# Side-chain variants of a minibinder against a DUF6457 domain-containing protein

The binder covered a mostly helical surface of its target, a bacterial DUF6457 domain-containing protein. This surface was rich in leucines, with a prominent tryptophan and phenylalanine and several charged residues.

Target sequence: METWIDDLARALGEEPLSDDDVETLLAVARDVAHRVERRITPLSTFLLGSAVGRREAAGEGRAAALAEALATLRGLLPEPSTD

Starting 72-residue minibinder: SPEDEALFQDILAIFRFLIRKAKEAGNEKVARFLERLMRYAIENQERIDLQRTFDQFILADYMLGYWIARHQ

Co-folded model of the target and the binder:
């Protein structure tokens, strides 16, 4: 079961995620889990992927699309509680 | 443990979500692949690393969301 994510990429006909992308995605997931809750983290990364795909379809480069989608997602996260 | 059971139930919920999304997008090959993995996880709950599996679903959700947007 350990490497099934690469099998999924192959089944989708997509390139495997780079190590940098993996690190970025897991870091964003931790932000969502801490500021909102763990259970919605997968939905957040699903929507993030959707945003990147739509931006790429509109002609943006992959790196720019990801950076912009991340900024949008992080801007929507609630601020940490002060109390 | 109660924490492990809760994490496992979260993992099953993600499996079901992704399977539904793959079917809605018409990708039955990926839906069947995910169904097979879910059956394996149910049959082998005590043998899988729950946190590692959850992290892999973070990546899988991103990839499927991306794929769907590119093909719809």
């Amino acid at each position: 079961m350990e490497t099934w994510i690469d099998d999924l990429a192959r089944a989708l006909g997509e390139e495997p995620l780079s190590d940098d992308d993996v690190e970025t995605l897991l870091a964003v997931a931790r932000d969502v889990a801490h500021r909102v809750e763990r259970r919605i983290t997968p939905l957040s990364t699903f929507l993030l992927g959707s945003a990147v795909g739509r931006r790429e379809a509109a002609g943006e480069g992959r790196a720019a699309a990801l950076a912009e989608a991340l900024a949008t997602l992080r801007g929507l996260l609630p601020e940490p509680s002060t109390d | 443990s109660p924490e492990d059971e809760a994490l496992f139930q979260d993992i099953l919920a993600i499996f079901r979500f992704l399977i539904r999304k793959a079917k809605e997008a018409g990708n039955e090959k990926v839906a069947r692949f995910l169904e097979r993995l879910m059956r394996y996880a149910i049959e082998n709950q005590e043998r899988i690393d729950l946190q590692r599996t959850f992290d892999q679903f973070i990546l899988a959700d991103y990839m499927l969301g991306y794929w769907i947007a590119r093909h719809q």

All structures and outcomes below were computed rather than measured, and real binding may differ.

Binder helix 3 supplied most of the starting interface. Helix 1 lay against target Arg38, Pro42 and Phe46, and helix 2 against target Trp4, Leu8 and Leu12. Each variant was compared with its parent, the best design up to that point. Residues belong to the binder unless assigned to the target.

1. The predicted outcome of Phe57→Lys with Leu59→Phe was a large loss of binding. The variant could not be placed reliably on the target. Phe57 had touched target Trp4, and Leu59 had nestled among target Ile5, Leu17, Val22, Leu25 and Leu26. Either a charge beside the tryptophan or a rigid ring in that aliphatic cluster could have been responsible.

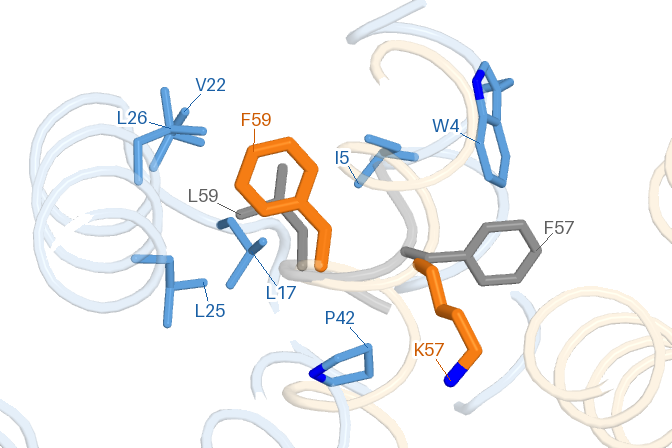
Phe57→Lys and Leu59→Phe near target Trp4, Leu17 and Leu25, with old side chains gray, new ones orange and target residues blue. The close-ups each come from a single predicted structure, whose polar contacts are dashed; a bond that most other predictions lack is treated as absent in the text.

2. With Tyr40→Trp and Phe54→Asp, the modelled complex seemed far more loosely bound. No dependable arrangement emerged. Tyr40 had met target Met1, while Phe54 had covered target Arg38 and Pro42. Aspartate would cover a proline ring poorly, although the bulkier tryptophan may also have contributed.

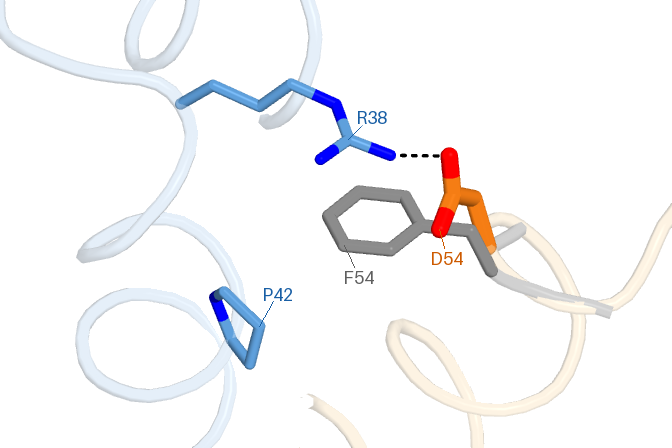
Phe54→Asp beside target Arg38 and Pro42.

3. With Asp61→Ala and Leu64→Val in helix 3, the target was predicted to be engaged better, and this variant became the parent. Ala61 kept the contacts with target Pro42 and Phe46 but left target Thr45, while position 64 still only grazed the surface. Removing a carboxylate from a nonpolar patch was the likelier benefit, since burying charge is costly, but neither swap was tested alone.

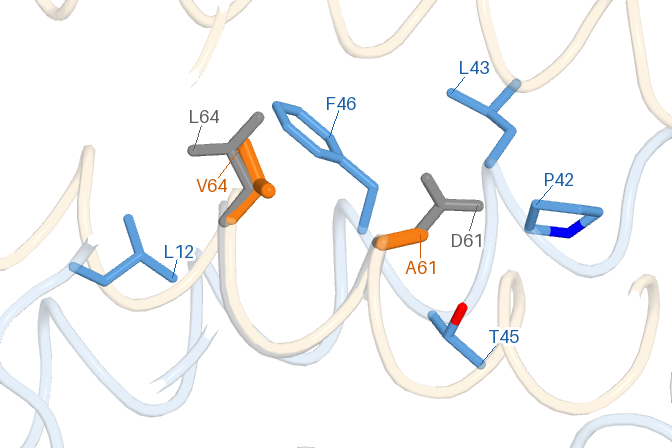
Asp61→Ala and Leu64→Val with target Leu12, Pro42, Thr45 and Phe46.

4. After Gly65→Ala and Trp67→Tyr, the complex was expected to form less readily. The added methyl group pressed against target Phe46, Gly49 and Ser50, possibly crowding a close approach between helices. Tyr67 touched target Leu12 and Glu14 but lacked the tryptophan's hydrogen bond to the backbone of target Leu12.

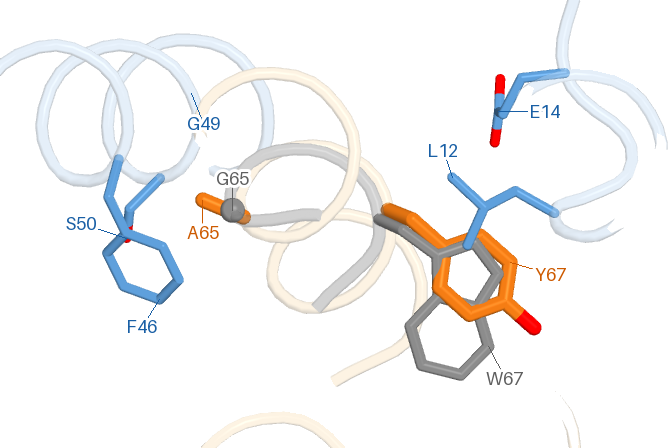
Gly65→Ala and Trp67→Tyr with target Leu12, Glu14, Phe46 and Gly49.

5. Leu7→Asp with Lys29→Tyr probably made no difference to predicted binding. In helix 1, Asp7 formed a salt bridge with target Arg38 while Asp10 lost its own, suggesting that one ion pair simply replaced another. Position 29 touched target Ala11 with either side chain.

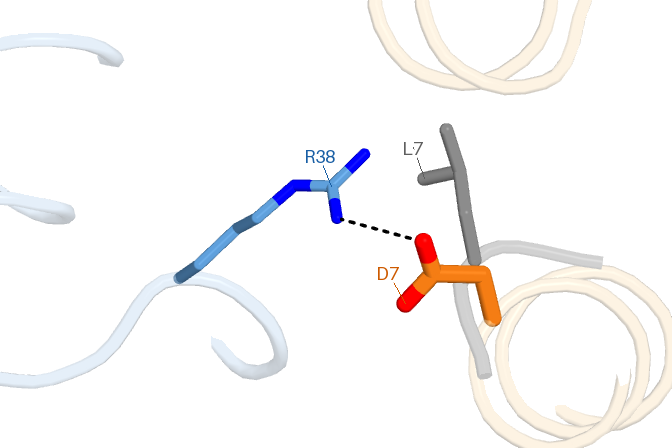
Leu7→Asp beside target Arg38.

6. In terms of predicted binding, Met63→Val with Trp67→Tyr was a large step backward. Val63 retained target Leu8, Ala9 and Leu17 but no longer reached target Leu12, whose backbone also lost its hydrogen bond from position 67. A weaker hold on that leucine may have mattered, as may valine's modest tendency to form helices.

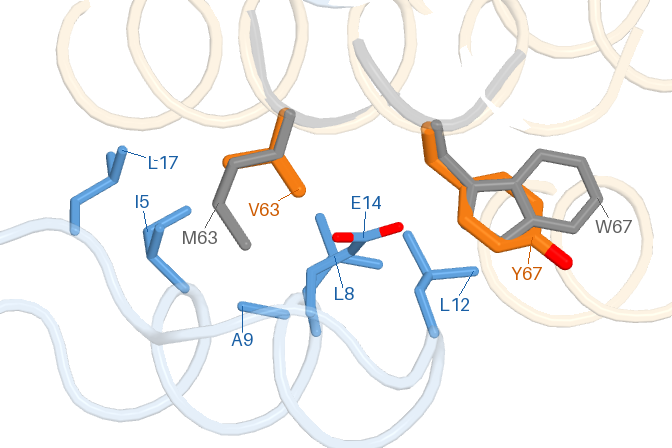
Met63→Val and Trp67→Tyr near target Leu8, Leu12 and Leu17.

7. The computed outcome of Ile14→Ala with Leu37→Ser was a gain in binding, and both swaps were carried forward. Ala14 still touched target Pro42. In helix 2, Ser37 stayed against target Trp4 and took over from Gln56 as its hydrogen-bond partner, while Leu34 gained contact with the same ring. A small polar neighbour may have let the tryptophan settle better, though its effect was not isolated.

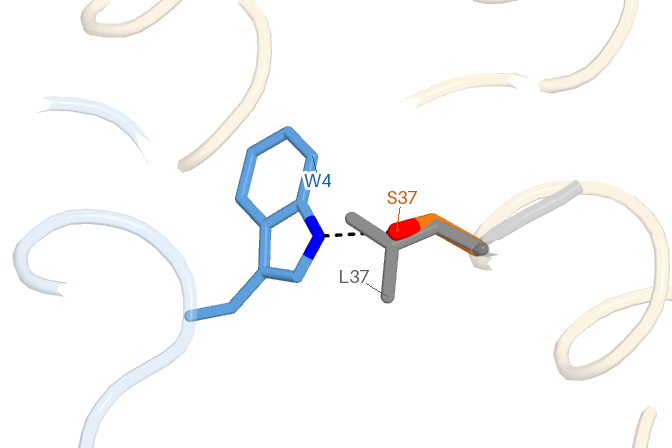
Leu37→Ser beside target Trp4.

8. With Phe17→Trp and Arg70→Thr, the modelled complex seemed about as tightly bound as before. Trp17 kept target Leu43 and Phe46 and reached target Pro42, which Ala14 gave up. Thr70 lost the salt bridge to target Glu56. The effects were presumably small or offsetting.

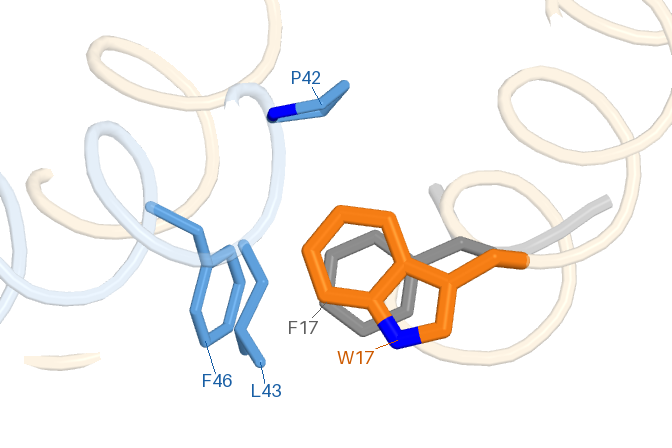
Phe17→Trp against target Pro42, Leu43 and Phe46.

9. With Lys21→Trp and Val30→Phe in place, predicted engagement of the target was far worse. Position 21 still lay on target Phe46. Phe30 kept target Leu12, but it and Lys29 lost target Ala11, and Phe33 lost target Asp7. The larger ring may have displaced this part of helix 2.

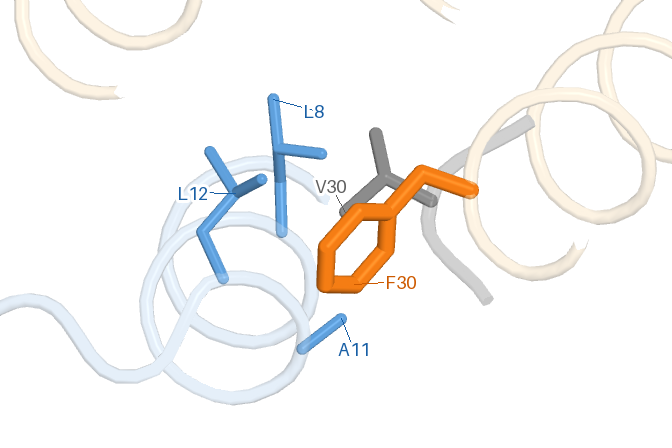
Val30→Phe near target Leu8, Ala11 and Leu12.

10. After Lys21→Gln and Phe54→Trp, the complex was expected to form about as readily. Gln21 remained on target Phe46, so the lysine's charge appeared dispensable. Trp54 covered target Arg38 and Pro42 as phenylalanine had, suggesting that either aromatic ring served.

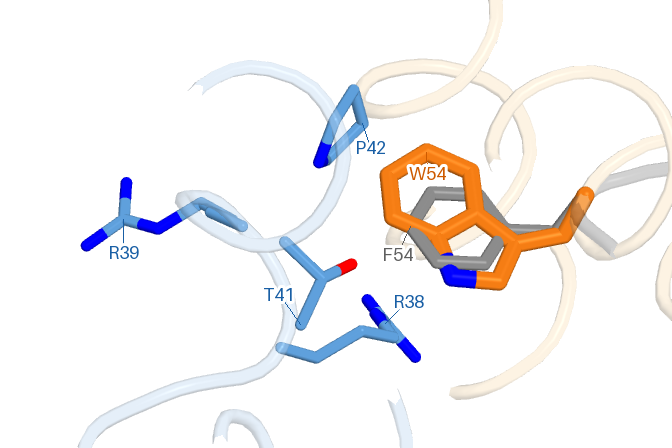
Phe54→Trp beside target Arg38 and Pro42.

11. Asp55→Asn with Gln56→His probably left predicted binding unchanged. These helix 3 positions kept their respective contacts with target Leu26 and Trp4, and apparently tolerated other polar side chains of similar size.

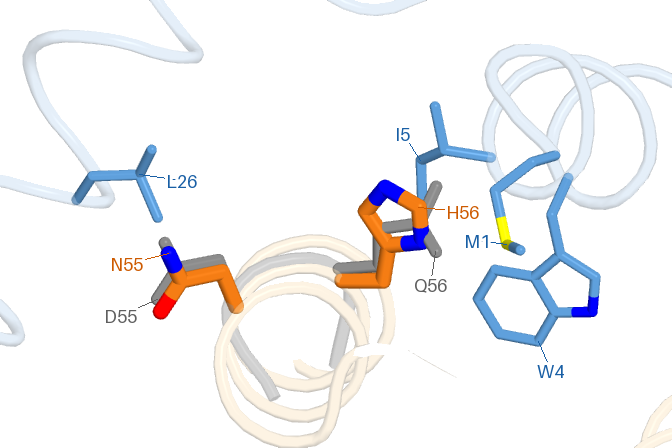
Asp55→Asn and Gln56→His near target Trp4 and Leu26.

12. For computed binding, Leu34→Tyr with Val64→Pro was a major setback. Tyr34 reached target Leu8 as well as Trp4, and Pro64 touched target Phe46, but Gln56, Met63 and Tyr66 each lost a contact. Proline lacks the amide hydrogen that a helix needs and may have distorted helix 3, although a cost from the tyrosine hydroxyl could not be excluded.

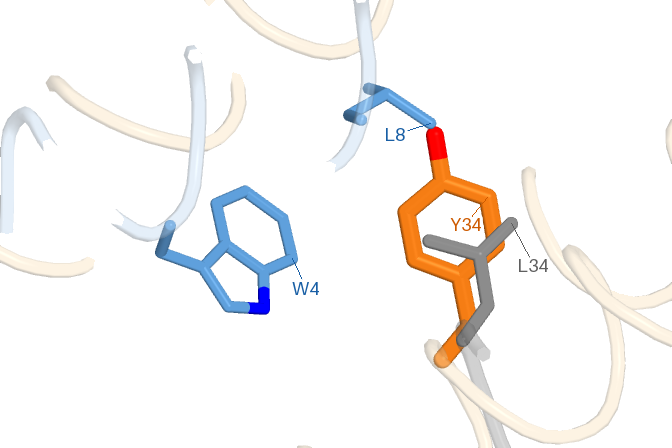
Leu34→Tyr beside target Trp4 and Leu8.

13. The predicted outcome of Phe17→Met with Arg70→Tyr was no real change in binding. Met17 kept the nonpolar contacts with target Leu43 and Phe46 and added target Pro42. Tyr70 lay along target Gly53, Glu56 and Ala57, perhaps making up for the lost salt bridge.

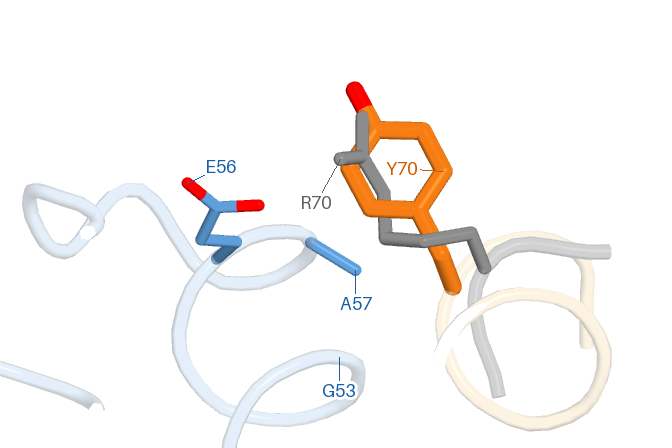
Arg70→Tyr along target Gly53, Glu56 and Ala57.

14. With Ala31→Val and Tyr62→Phe, the modelled complex seemed just as tightly bound. Position 31 made no lasting contact with the target. Phe62 stayed among target Leu17, Leu25, Thr45, Leu48 and Gly49 and added target Val52, while Tyr66 lost its hydrogen bond to target Arg62. The ring at position 62 appeared to matter more than its hydroxyl.

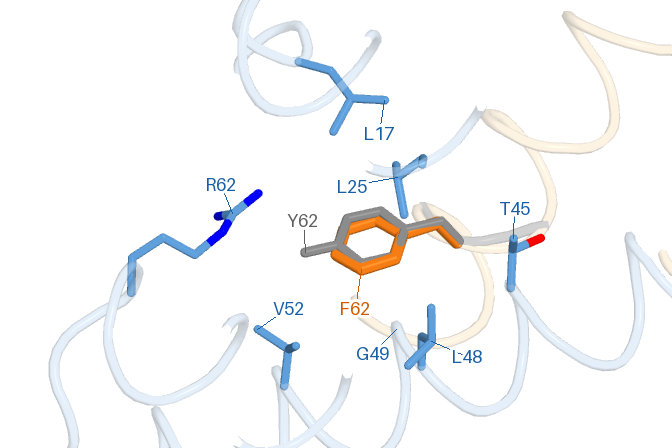
Tyr62→Phe among target Leu17, Leu25, Leu48 and Val52.

15. With Lys29→Tyr and Met63→Ala in place, the target was predicted to be engaged about as well as by the parent. Tyr29 remained on target Ala11. Met63 had touched target Ile5, Ala9, Leu12 and Leu17, whereas alanine only brushed target Leu12. The contacts did not explain this tolerance, which argued against lost bulk alone as the cause in variant 6.

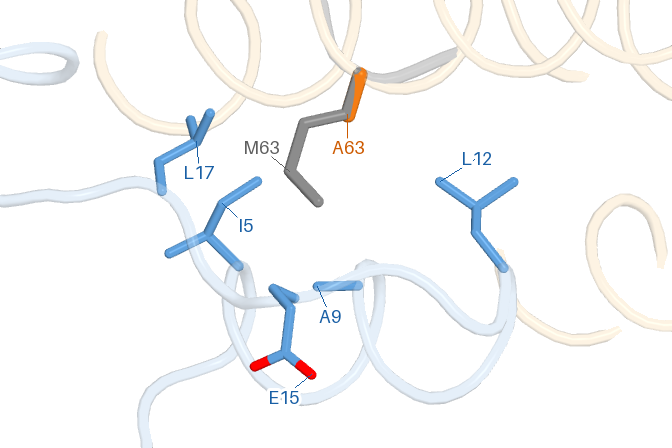
Met63→Ala near target Ile5, Ala9, Leu12 and Leu17.

16. After Phe33→Ile and Asp55→Leu, the complex was expected to form less readily. Phe33 had spanned target Trp4, Asp7 and Leu8, but isoleucine scarcely reached that helix, and the hydrogen bond to target Trp4 passed from Ser37 back to Gln56. Leu55 still met target Leu26, making the missing ring the more plausible cause.

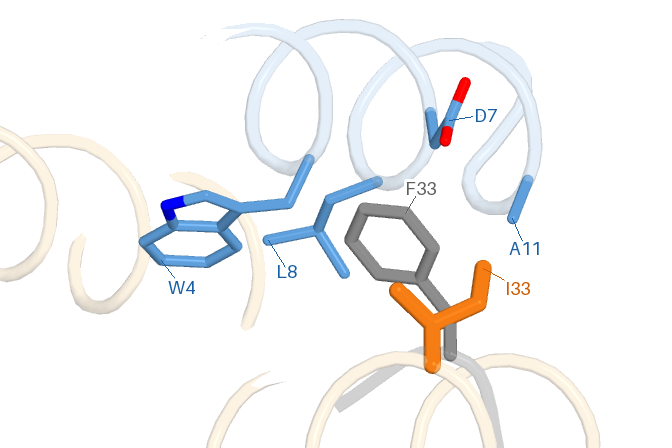
Phe33→Ile near target Trp4, Asp7, Leu8 and Ala11.

17. Tyr62→Phe with Val64→Phe probably impaired binding in the model. Phe62 made the same contacts as in variant 14, where it was tolerated, which pointed to position 64. The new ring there rested on target Leu12 while Val30 shifted from target Ala11 to target Leu8, possibly through crowding.

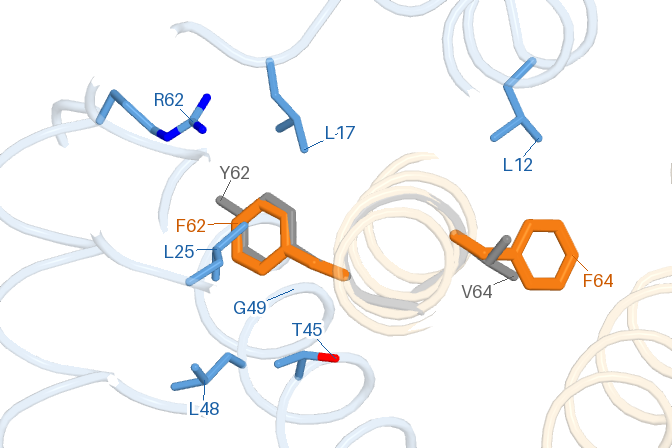
Tyr62→Phe and Val64→Phe with target Leu12, Leu17, Leu25 and Leu48.

18. In terms of predicted binding, Leu7→Ile with Val30→Tyr fell far behind the parent. Ile7 largely withdrew from target Arg38. Tyr30 touched target Leu8 and Leu12, but both it and Lys29 lost target Ala11. The resemblance to variant 9 suggested that position 30 had little room for an aromatic ring.

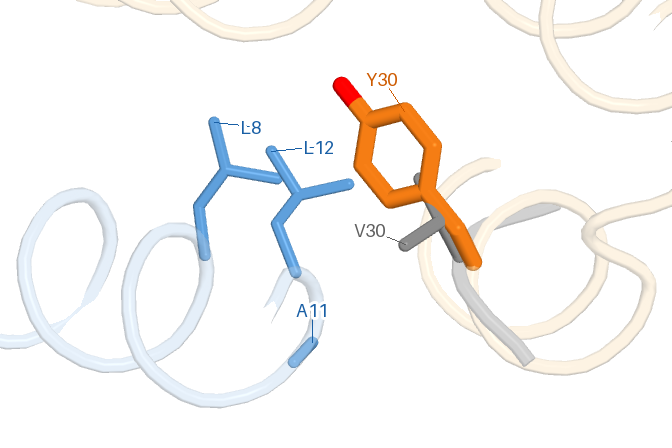
Val30→Tyr near target Leu8, Ala11 and Leu12.

19. The predicted outcome of Leu34→Phe with Phe57→Leu was a gain in binding, and both swaps were kept. Phe34 lay against target Trp4 and Leu8, Leu57 only skimmed target Trp4, and Met63 regained target Leu8. Aromatic cover of the tryptophan thus moved from helix 3 to helix 2, perhaps with the smaller leucine making room for the new ring.

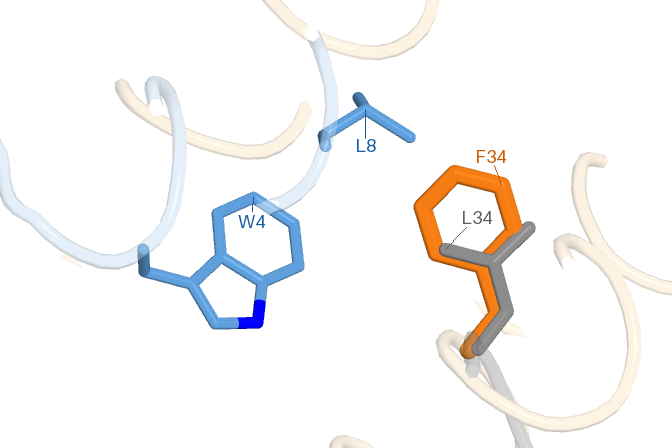
Leu34→Phe beside target Trp4 and Leu8.

Variant 19 was the best design overall, with far better predicted binding than the start and a confidently modelled interface. It carried Ile14→Ala, Leu34→Phe, Leu37→Ser, Phe57→Leu, Asp61→Ala and Leu64→Val.

Final sequence: SPEDEALFQDILAAFRFLIRKAKEAGNEKVARFFERSMRYAIENQERIDLQRTFDQLILAAYMVGYWIARHQ

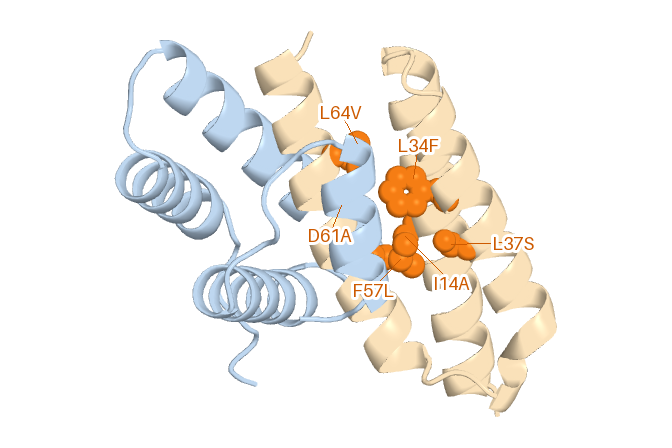
The final complex, with the target pale blue, the binder pale orange and side chains that differ from the start as orange spheres.

The predictions favored a largely nonpolar helix 3, with Ile58, Leu59 and an aromatic residue at 62 against the patch around target Leu17, Leu25 and Thr45. Tyr66 added hydrogen bonds to target Glu56 and Arg62, and Trp67 one to the backbone of target Leu12. Near target Pro42, the preferred designs had alanines at 14 and 61 and an aromatic ring at 54. Around target Trp4, they had phenylalanines at 33 and 34, a small hydrogen-bonding residue at 37 and leucine at 57. Positions 17, 29 and 70 accepted varied side chains.

Because swaps came in pairs, individual liabilities remained inferences. The predictions disfavored aromatic rings at 30, proline or phenylalanine at 64, tyrosine at 67 and loss of the ring at 33. They also disfavored designs with charge at 54, 57 or 61, next to nonpolar parts of the target.